Researcher: The target is a PRC-barrel domain containing protein from Bradyrhizobium erythrophlei.

Target sequence: MSASSNGDKRGMNILRELHAAEQDLVGRTVVLTDGTAGTIDDVFLDDEHGLRISIRGHEGRWPISTVKHIES

Starting antibody Fv: VH: QVQLQESGPGLVKPSETLSLTCTVSGGSLSGYNWSWIRQPPGKGLEWIGYIYYKGGANYNPSLKSRVTISVDTAKNQFSLNLNSVTAADTAVYYCAREEVELREEEGYAIVLDVWGQGTPVTVSS VL: DIVMTQSPLSLPVTPGEPASMSCRSSQSLSNEYVNSALDWYLQKPGQSPQLLIYLASNRASGVSDRFSGSGSGTNFTLKISRVEAEDVGVYYCMQFLERPLTFGPGTKVDIK

Predicted complex (target, then binder):
Amino acid sequence: MSASSNGDKRGMNILRELHAAEQDLVGRTVVLTDGTAGTIDDVFLDDEHGLRISIRGHEGRWPISTVKHIES
Amino acid sequence: QVQLQESGPGLVKPSETLSLTCTVSGGSLSGYNWSWIRQPPGKGLEWIGYIYYKGGANYNPSLKSRVTISVDTAKNQFSLNLNSVTAADTAVYYCAREEVELREEEGYAIVLDVWGQGTPVTVSS
Amino acid sequence: DIVMTQSPLSLPVTPGEPASMSCRSSQSLSNEYVNSALDWYLQKPGQSPQLLIYLASNRASGVSDRFSGSGSGTNFTLKISRVEAEDVGVYYCMQFLERPLTFGPGTKVDIK
């Protein structure tokens, strides 16, 4: 079945937004609310929680709401 | 053991594009930011920007409209393109590895812990 | 941009004696996540810069304990306890509190 034209456009917009977030965030130093710190390695989209990040050398994907600081 | 080497033309004409490549040996691009820094003759150091090995980049706002940094993980290289050059872009160009050092209770440090030897670029007619 | 200044710009030294130089920032380099966002680099004649000190006071791997860094806020000091001929070069401070990373103008250390 062909996806609807609106559904295809929405999917492409979400992917574009994820790519932009990835370009802005990866390589930056992050500090989480629990004190965990390190380099943002990747960004993910989670249907239930929105953006999540991974940190180099740590297993896991943290919701953006657990981020306390991102180096500017 | 990690070593960085800049390469590219030493002479570029005004209004053209300066293109440099940094080759990384003795280590991998993975997990680091890779920076370009320049030093005009007899002057100090200016940070140009970095690229993360996965492709995210961050640029000095003073150069952002003219600069692109890219990465080629297959060749273990990253590159600098600076468009529309003028005499003010004459400098020695360095590539460097950007690392994050974590110190409990002191926070984090962003350091340029490994540098290339530098490559002089002259912008002249 | 955070402006970094250094003094003196030229520092003639005598081998065996101590040397001291300072670095100032246009705003505090401290926040709740980083105590002192300040590194020191040495550029020896004809060479690329090399990291000496990070977070104001931590020596990088392989750096002689003759080098020590101190300071906080907007004022930082680098000291050499006993100057050696190999210490000749330009010493740069760099702030990393915010991008762009910015360097001071350098203190040129030379044998007098």

Modeller: All structures and outcomes here are computed predictions, plausible but never measured.

Researcher: Numbering sequentially along each chain, does light Arg99Ser raise, lower or preserve binding?

Modeller: It lowers predicted binding sharply. In CDR-L3, Arg99 forms a salt bridge with target Glu71 and touches Ser72. Serine lacks that reach and charge, which may be why no reliable pose emerges.

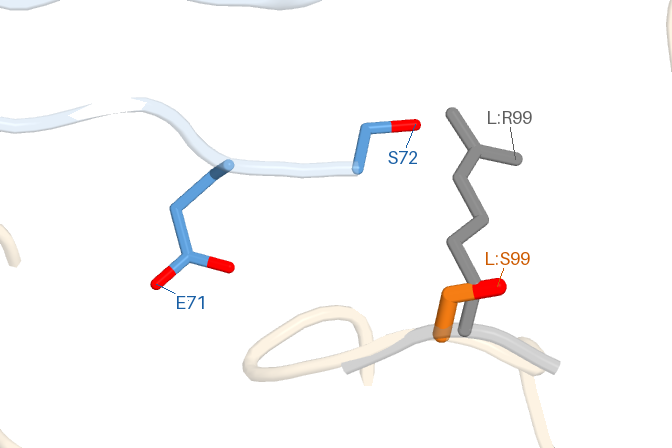
Light Arg99Ser near target Glu71 and Ser72, with the old side chain gray, the new one orange and target residues blue. Each close-up shows one of several predicted models, with close polar atoms joined by dashes; some don't hold up in repeat predictions, and the text doesn't count them.

Researcher: Would heavy Gly31Asp with light Arg99His bind better or worse?

Modeller: Worse, by prediction, and the pose is uncertain. The backbone of Gly31, in CDR-H1, hydrogen-bonds to target Arg56. Histidine, short and mostly neutral, probably cannot replace the salt bridge to Glu71, though either swap could be responsible.

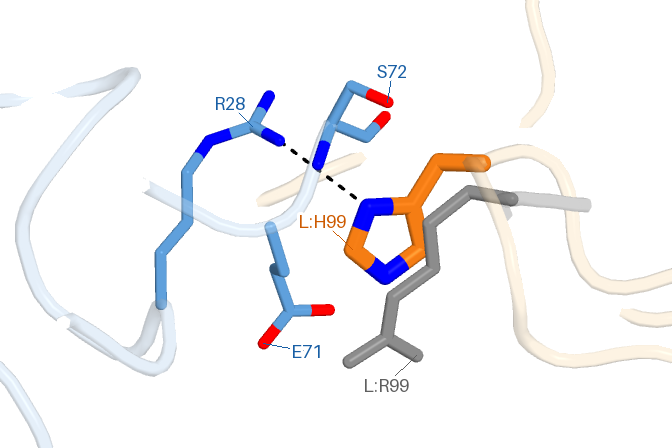
Light Arg99His near target Arg28, Glu71 and Ser72.

Researcher: Would heavy Tyr53Pro improve on the parent sequence?

Modeller: No, it is predicted to be a lateral change. This CDR-H2 position loses its hydrogen bond to target Asp41, and heavy Lys54 loses its salt bridge to Asp42. Both seem dispensable here.

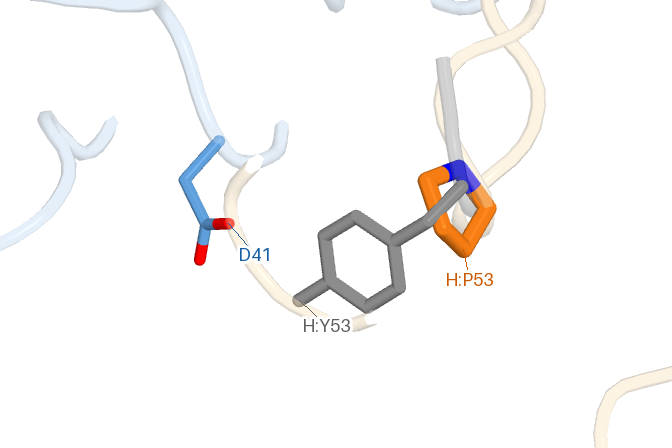
Heavy Tyr53Pro near target Asp41.

Researcher: Does heavy Tyr108Ser with light Glu32Ser push affinity up or down?

Modeller: Far down, in the model, with no dependable pose. Tyr108, in CDR-H3, lies against target Thr29, His69 and Glu71 and hydrogen-bonds to His69, while Glu32, in CDR-L1, only grazes Lys68. Losing the ring is the likelier cause.

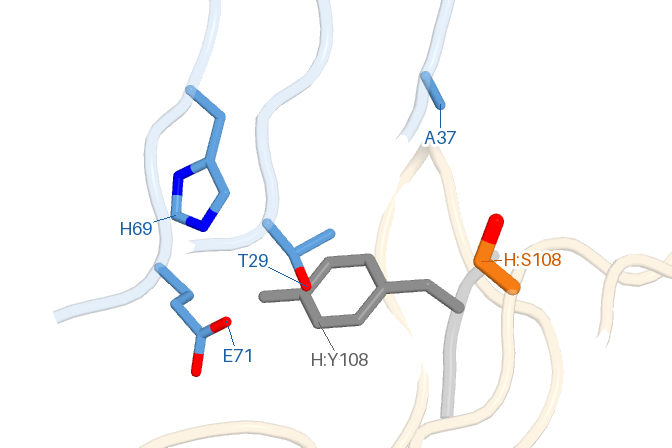
Heavy Tyr108Ser near target Thr29, Ala37, His69 and Glu71.

Researcher: What happens with heavy Tyr108Gln, light Glu32Gln and light Tyr33Met?

Modeller: Predicted binding deteriorates greatly, and the pose is unresolved. Light Tyr33, in CDR-L1, rests on target Lys68 and His69 and hydrogen-bonds to the Lys68 backbone. Replacing two neighbouring rings with flexible chains may leave this patch unsupported.

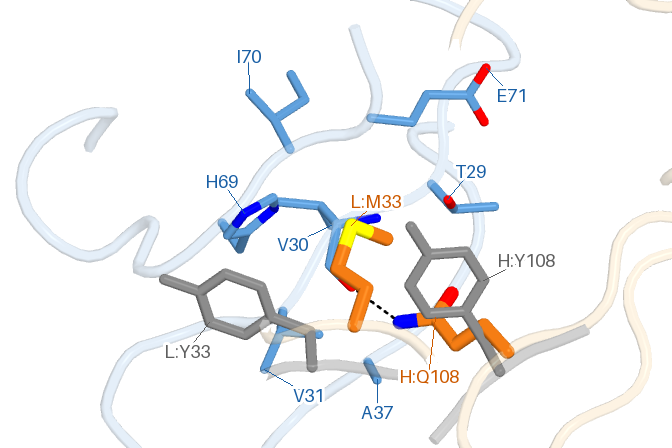
Light Tyr33Met and heavy Tyr108Gln near target Thr29, Val31, Ala37 and His69.

Researcher: Does heavy Tyr52Thr make the binder less effective?

Modeller: No, it is predicted to be about equally effective. Tyr52, in CDR-H2, covers target Val26, Gly27, Thr39 and Asp41, hydrogen-bonding to the last. Threonine keeps only Val26, but its neighbours seem to compensate: heavy Tyr53 bonds to the Asp41 backbone, and Lys54 trades its Asp41 salt bridge for one with Glu22.

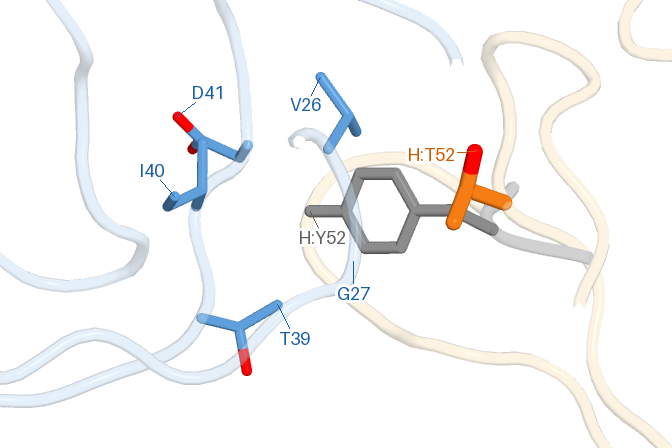
Heavy Tyr52Thr near target Val26, Gly27, Thr39 and Asp41.

Researcher: Do heavy Tyr32Glu and Tyr52Arg together raise, lower or preserve binding?

Modeller: They lower it, in the prediction, and leave the pose in doubt. Tyr32, in CDR-H1, only brushes target Arg56. A long, charged arginine may fit poorly beside target Val26, but the two effects cannot be separated.

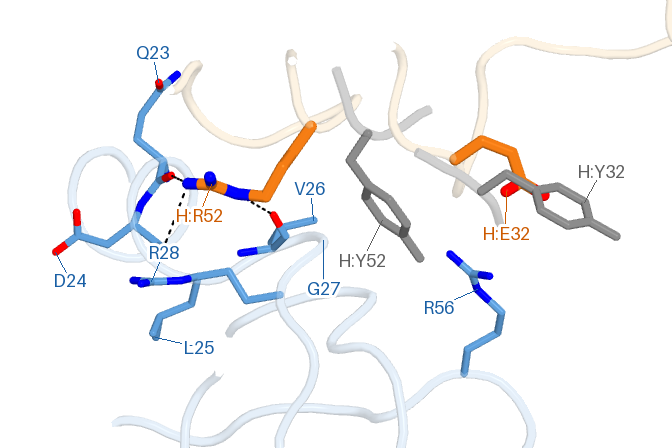
Heavy Tyr52Arg and Tyr32Glu near target Val26, Gly27, Arg28 and Arg56.

Researcher: Would heavy Tyr52Leu with Leu102Ile bind better or worse?

Modeller: Predicted binding is worse, without a trustworthy pose. Leucine at 52 cannot hydrogen-bond to target Asp41, and isoleucine alters the branching where CDR-H3 meets Ala37. Since threonine also gives up that bond without harm, the contacts do not really explain this.

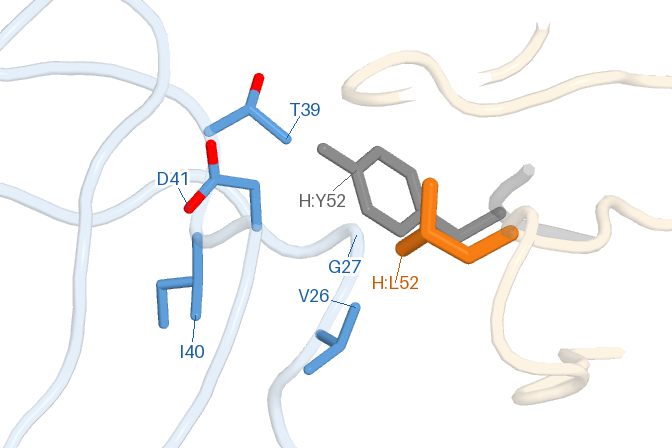
Heavy Tyr52Leu near target Val26, Gly27, Thr39 and Asp41.

Researcher: Would heavy Tyr50Trp, Leu102Asn and Glu104Pro be an improvement?

Modeller: Yes, a predicted improvement, and this candidate becomes the parent sequence. In CDR-H2, the larger Trp50 ring extends the contact from target Gly27 to Arg28. Asn102 stays against Ala37 and adds a hydrogen bond to its backbone. Position 104, in CDR-H3, makes no lasting contact before or after. Heavy Val100 and Tyr108 also reach Ala37, Tyr108 leaves His69, and heavy Glu98 no longer sits near the like-charged Glu71. No single swap can take the credit.

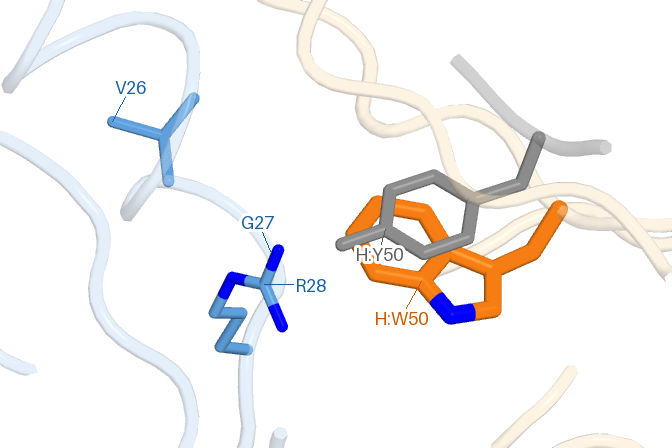
Heavy Tyr50Trp near target Val26, Gly27 and Arg28.

Researcher: Does heavy Gly55Asn move affinity up or down?

Modeller: Neither, the prediction suggests. Both residues merely skim target Gln23 from CDR-H2, so the added amide seems to have little to do.

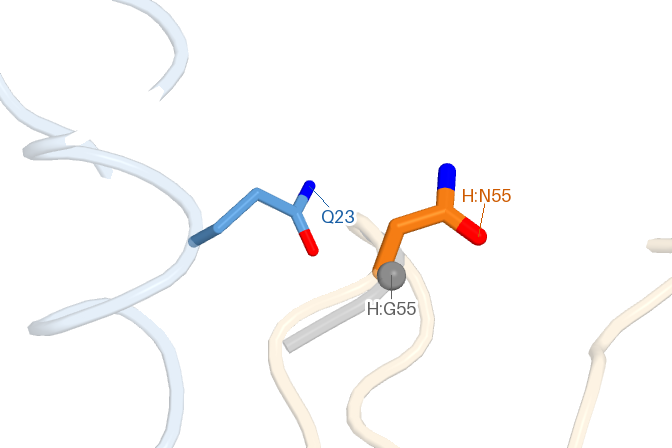
Heavy Gly55Asn near target Gln23.

Researcher: What happens when the binder carries heavy Gly56Arg?

Modeller: Binding is predicted to deteriorate. The CDR-H2 glycine hardly meets the target, whereas arginine bonds to the backbones of Gln23 and Asp24 and lies against Val26 and Arg28. However, it puts positive charge beside Arg28, while heavy Trp50 loses Arg28 and heavy Lys54 loses its Asp41 salt bridge. Those costs apparently outweigh the new contacts.

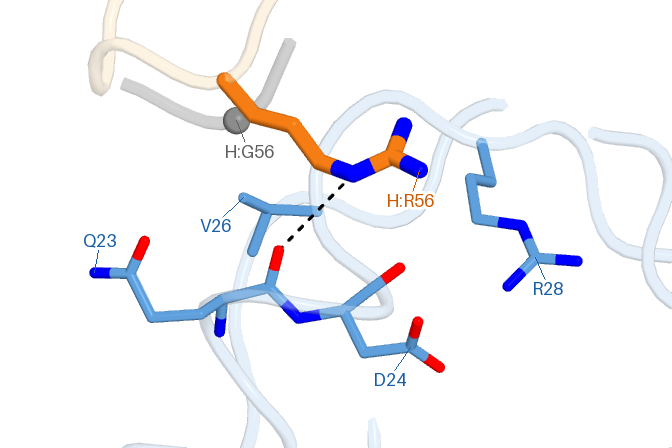
Heavy Gly56Arg near target Gln23, Asp24, Val26 and Arg28.

Researcher: Do heavy Tyr53Ser, Lys54Asn and Tyr108Thr make the binder less effective?

Modeller: Yes, far less in the model, with no settled pose. Asparagine cannot form Lys54's salt bridges with target Asp41 and Asp42, and threonine is too small to span Thr29, Val31 and Ala37 as Tyr108 does. Tyr53 was replaceable earlier, so I suspect the other two swaps.

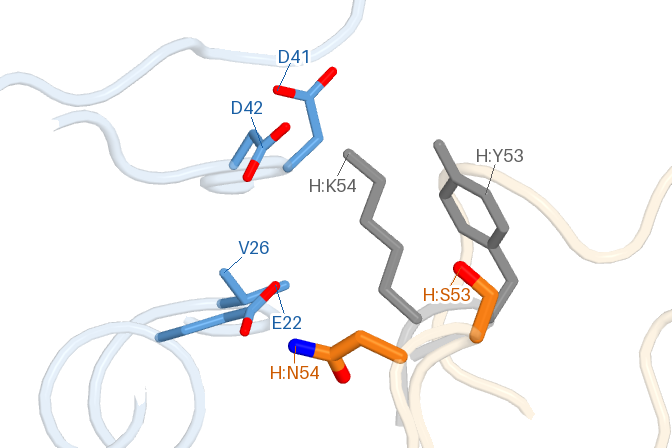
Heavy Lys54Asn and Tyr53Ser near target Glu22, Val26, Asp41 and Asp42.

Researcher: Do heavy Asn58Gln, heavy Val100Thr and light Tyr33Asp raise, lower or preserve binding?

Modeller: They lower predicted binding steeply, and no convincing pose remains. Asn58, in CDR-H2, only grazes target Arg28. The other swaps put a hydroxyl where Val100 meets Ala37 and a charge where Tyr33 covers Val31, Lys68 and His69. Burying those polar groups is plausibly costly.

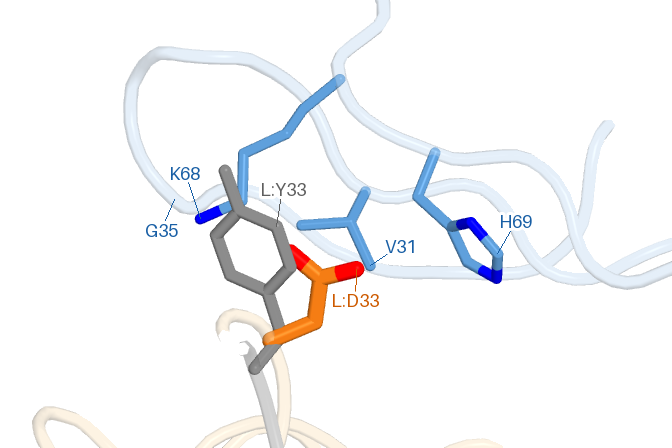
Light Tyr33Asp near target Val31, Gly35, Lys68 and His69.

Researcher: Would heavy Tyr52Ser with light Tyr33Leu bind better or worse than the parent sequence?

Modeller: Better, by prediction, so both carry forward. Leucine keeps the contacts with target Val31, Lys68 and His69, suggesting that a nonpolar side chain suffices. Ser52 retains only Val26, while heavy Tyr53 settles against Val26 and Asp41 and bonds to the Asp41 backbone, which Lys54 releases. A small residue may give this loop room, but neither swap is tested alone.

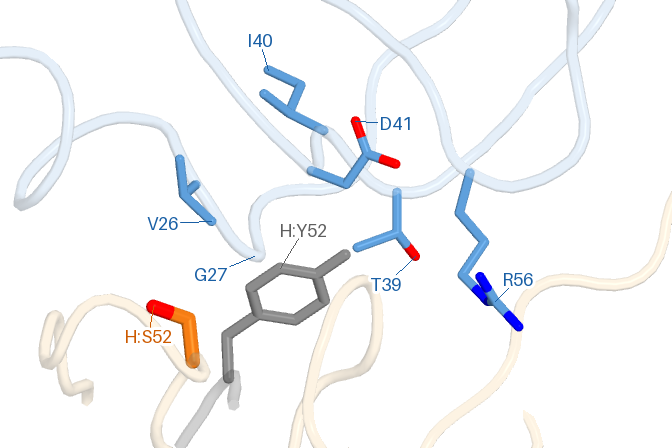
Heavy Tyr52Ser near target Val26, Gly27, Thr39 and Asp41.

Researcher: Would heavy Gly31Leu, heavy Ser52Lys and light Leu33Asp be an improvement?

Modeller: No, a major predicted setback, with the pose undetermined. Leucine adds bulk where Gly31 skirts target Thr39, Asp41 and Arg56, lysine may crowd Val26, and aspartate again brings charge to Val31. Any of them could contribute.

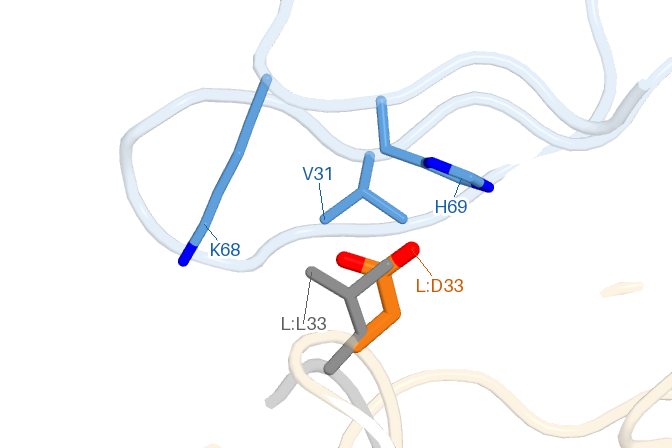
Light Leu33Asp, overlaid on the parent sequence's pose, near target Val31, Lys68 and His69.

Researcher: Does heavy Asn33Pro push affinity up or down?

Modeller: Strongly up, in the prediction, making this the parent sequence. Asn33, in CDR-H1, touches target Gly27 and hydrogen-bonds to its backbone. Proline keeps the contact without the bond, and heavy Tyr53 loses its packing against Asp41, so contacts do not explain the gain. Perhaps the ring stiffens the loop or fits snugly against the glycine.

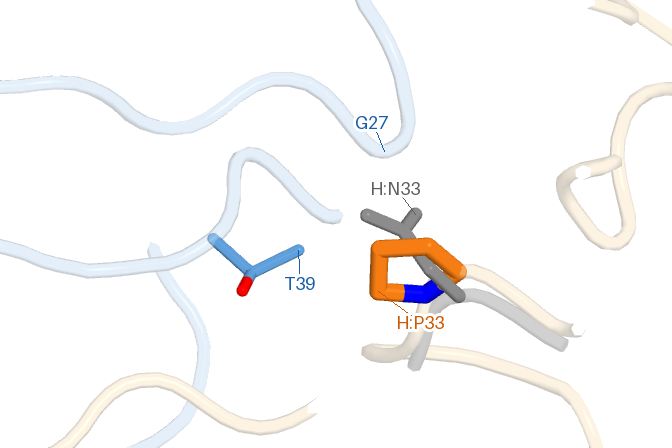
Heavy Asn33Pro near target Gly27 and Thr39.

Researcher: What happens with heavy Pro33Glu, Asn58Trp and Ile110Gln?

Modeller: Predicted binding deteriorates severely, leaving no credible pose. Asn58 and CDR-H3's Ile110 only brush target Arg28 and Thr29, respectively. Putting a flexible acid in place of proline against Gly27 is the main suspect, though the bulky tryptophan could also interfere.

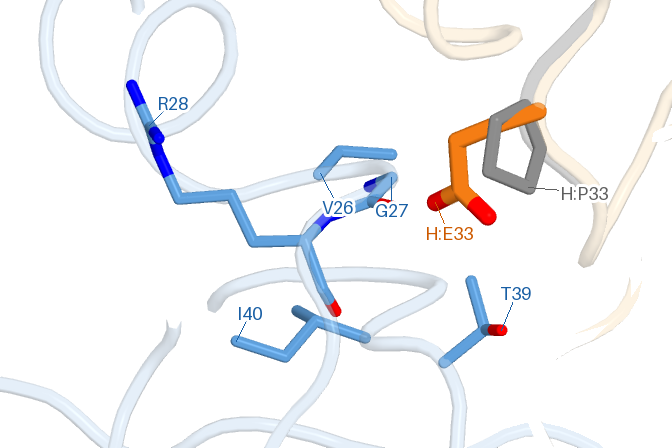
Heavy Pro33Glu, overlaid on the parent sequence's pose, near target Val26, Gly27, Arg28 and Thr39.

Researcher: Which design is best overall?

Modeller: The one carrying heavy Asn33Pro, Tyr50Trp, Tyr52Ser, Leu102Asn and Glu104Pro with light Tyr33Leu. It is predicted to bind far better than the starting antibody, with a confidently modelled interface.

Its sequence: VH: QVQLQESGPGLVKPSETLSLTCTVSGGSLSGYPWSWIRQPPGKGLEWIGWISYKGGANYNPSLKSRVTISVDTAKNQFSLNLNSVTAADTAVYYCAREEVENRPEEGYAIVLDVWGQGTPVTVSS VL: DIVMTQSPLSLPVTPGEPASMSCRSSQSLSNELVNSALDWYLQKPGQSPQLLIYLASNRASGVSDRFSGSGSGTNFTLKISRVEAEDVGVYYCMQFLERPLTFGPGTKVDIK

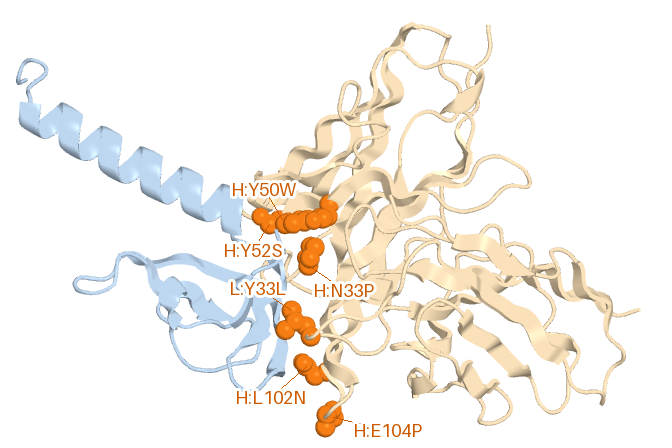
The final complex, with the target pale blue, the binder pale orange and side chains that differ from the start as orange spheres.

Researcher: What does this target want from a binder?

Modeller: The predictions favor close packing over the target's Val26 to Arg28 stretch, with proline at heavy 33, a broad ring at heavy 50 and a small polar residue at heavy 52. Around target Thr29, Val31 and Ala37, they favor heavy Tyr108, nonpolar heavy Val100 and light Leu33, and heavy Asn102 bonding to the backbone. Complementary charges complete the interface: light Arg99 with target Glu71, heavy Lys54 with Glu22 and Asp42, and heavy Glu99 with target Arg56.

They argue against losing light Arg99 or placing arginine at heavy 56, beside target Arg28. On weaker evidence, since these swaps come in groups, they also disfavor removing the heavy Tyr108 ring, long side chains replacing heavy Ser52, acids at position 33 of either chain, and side chains added at heavy Gly31.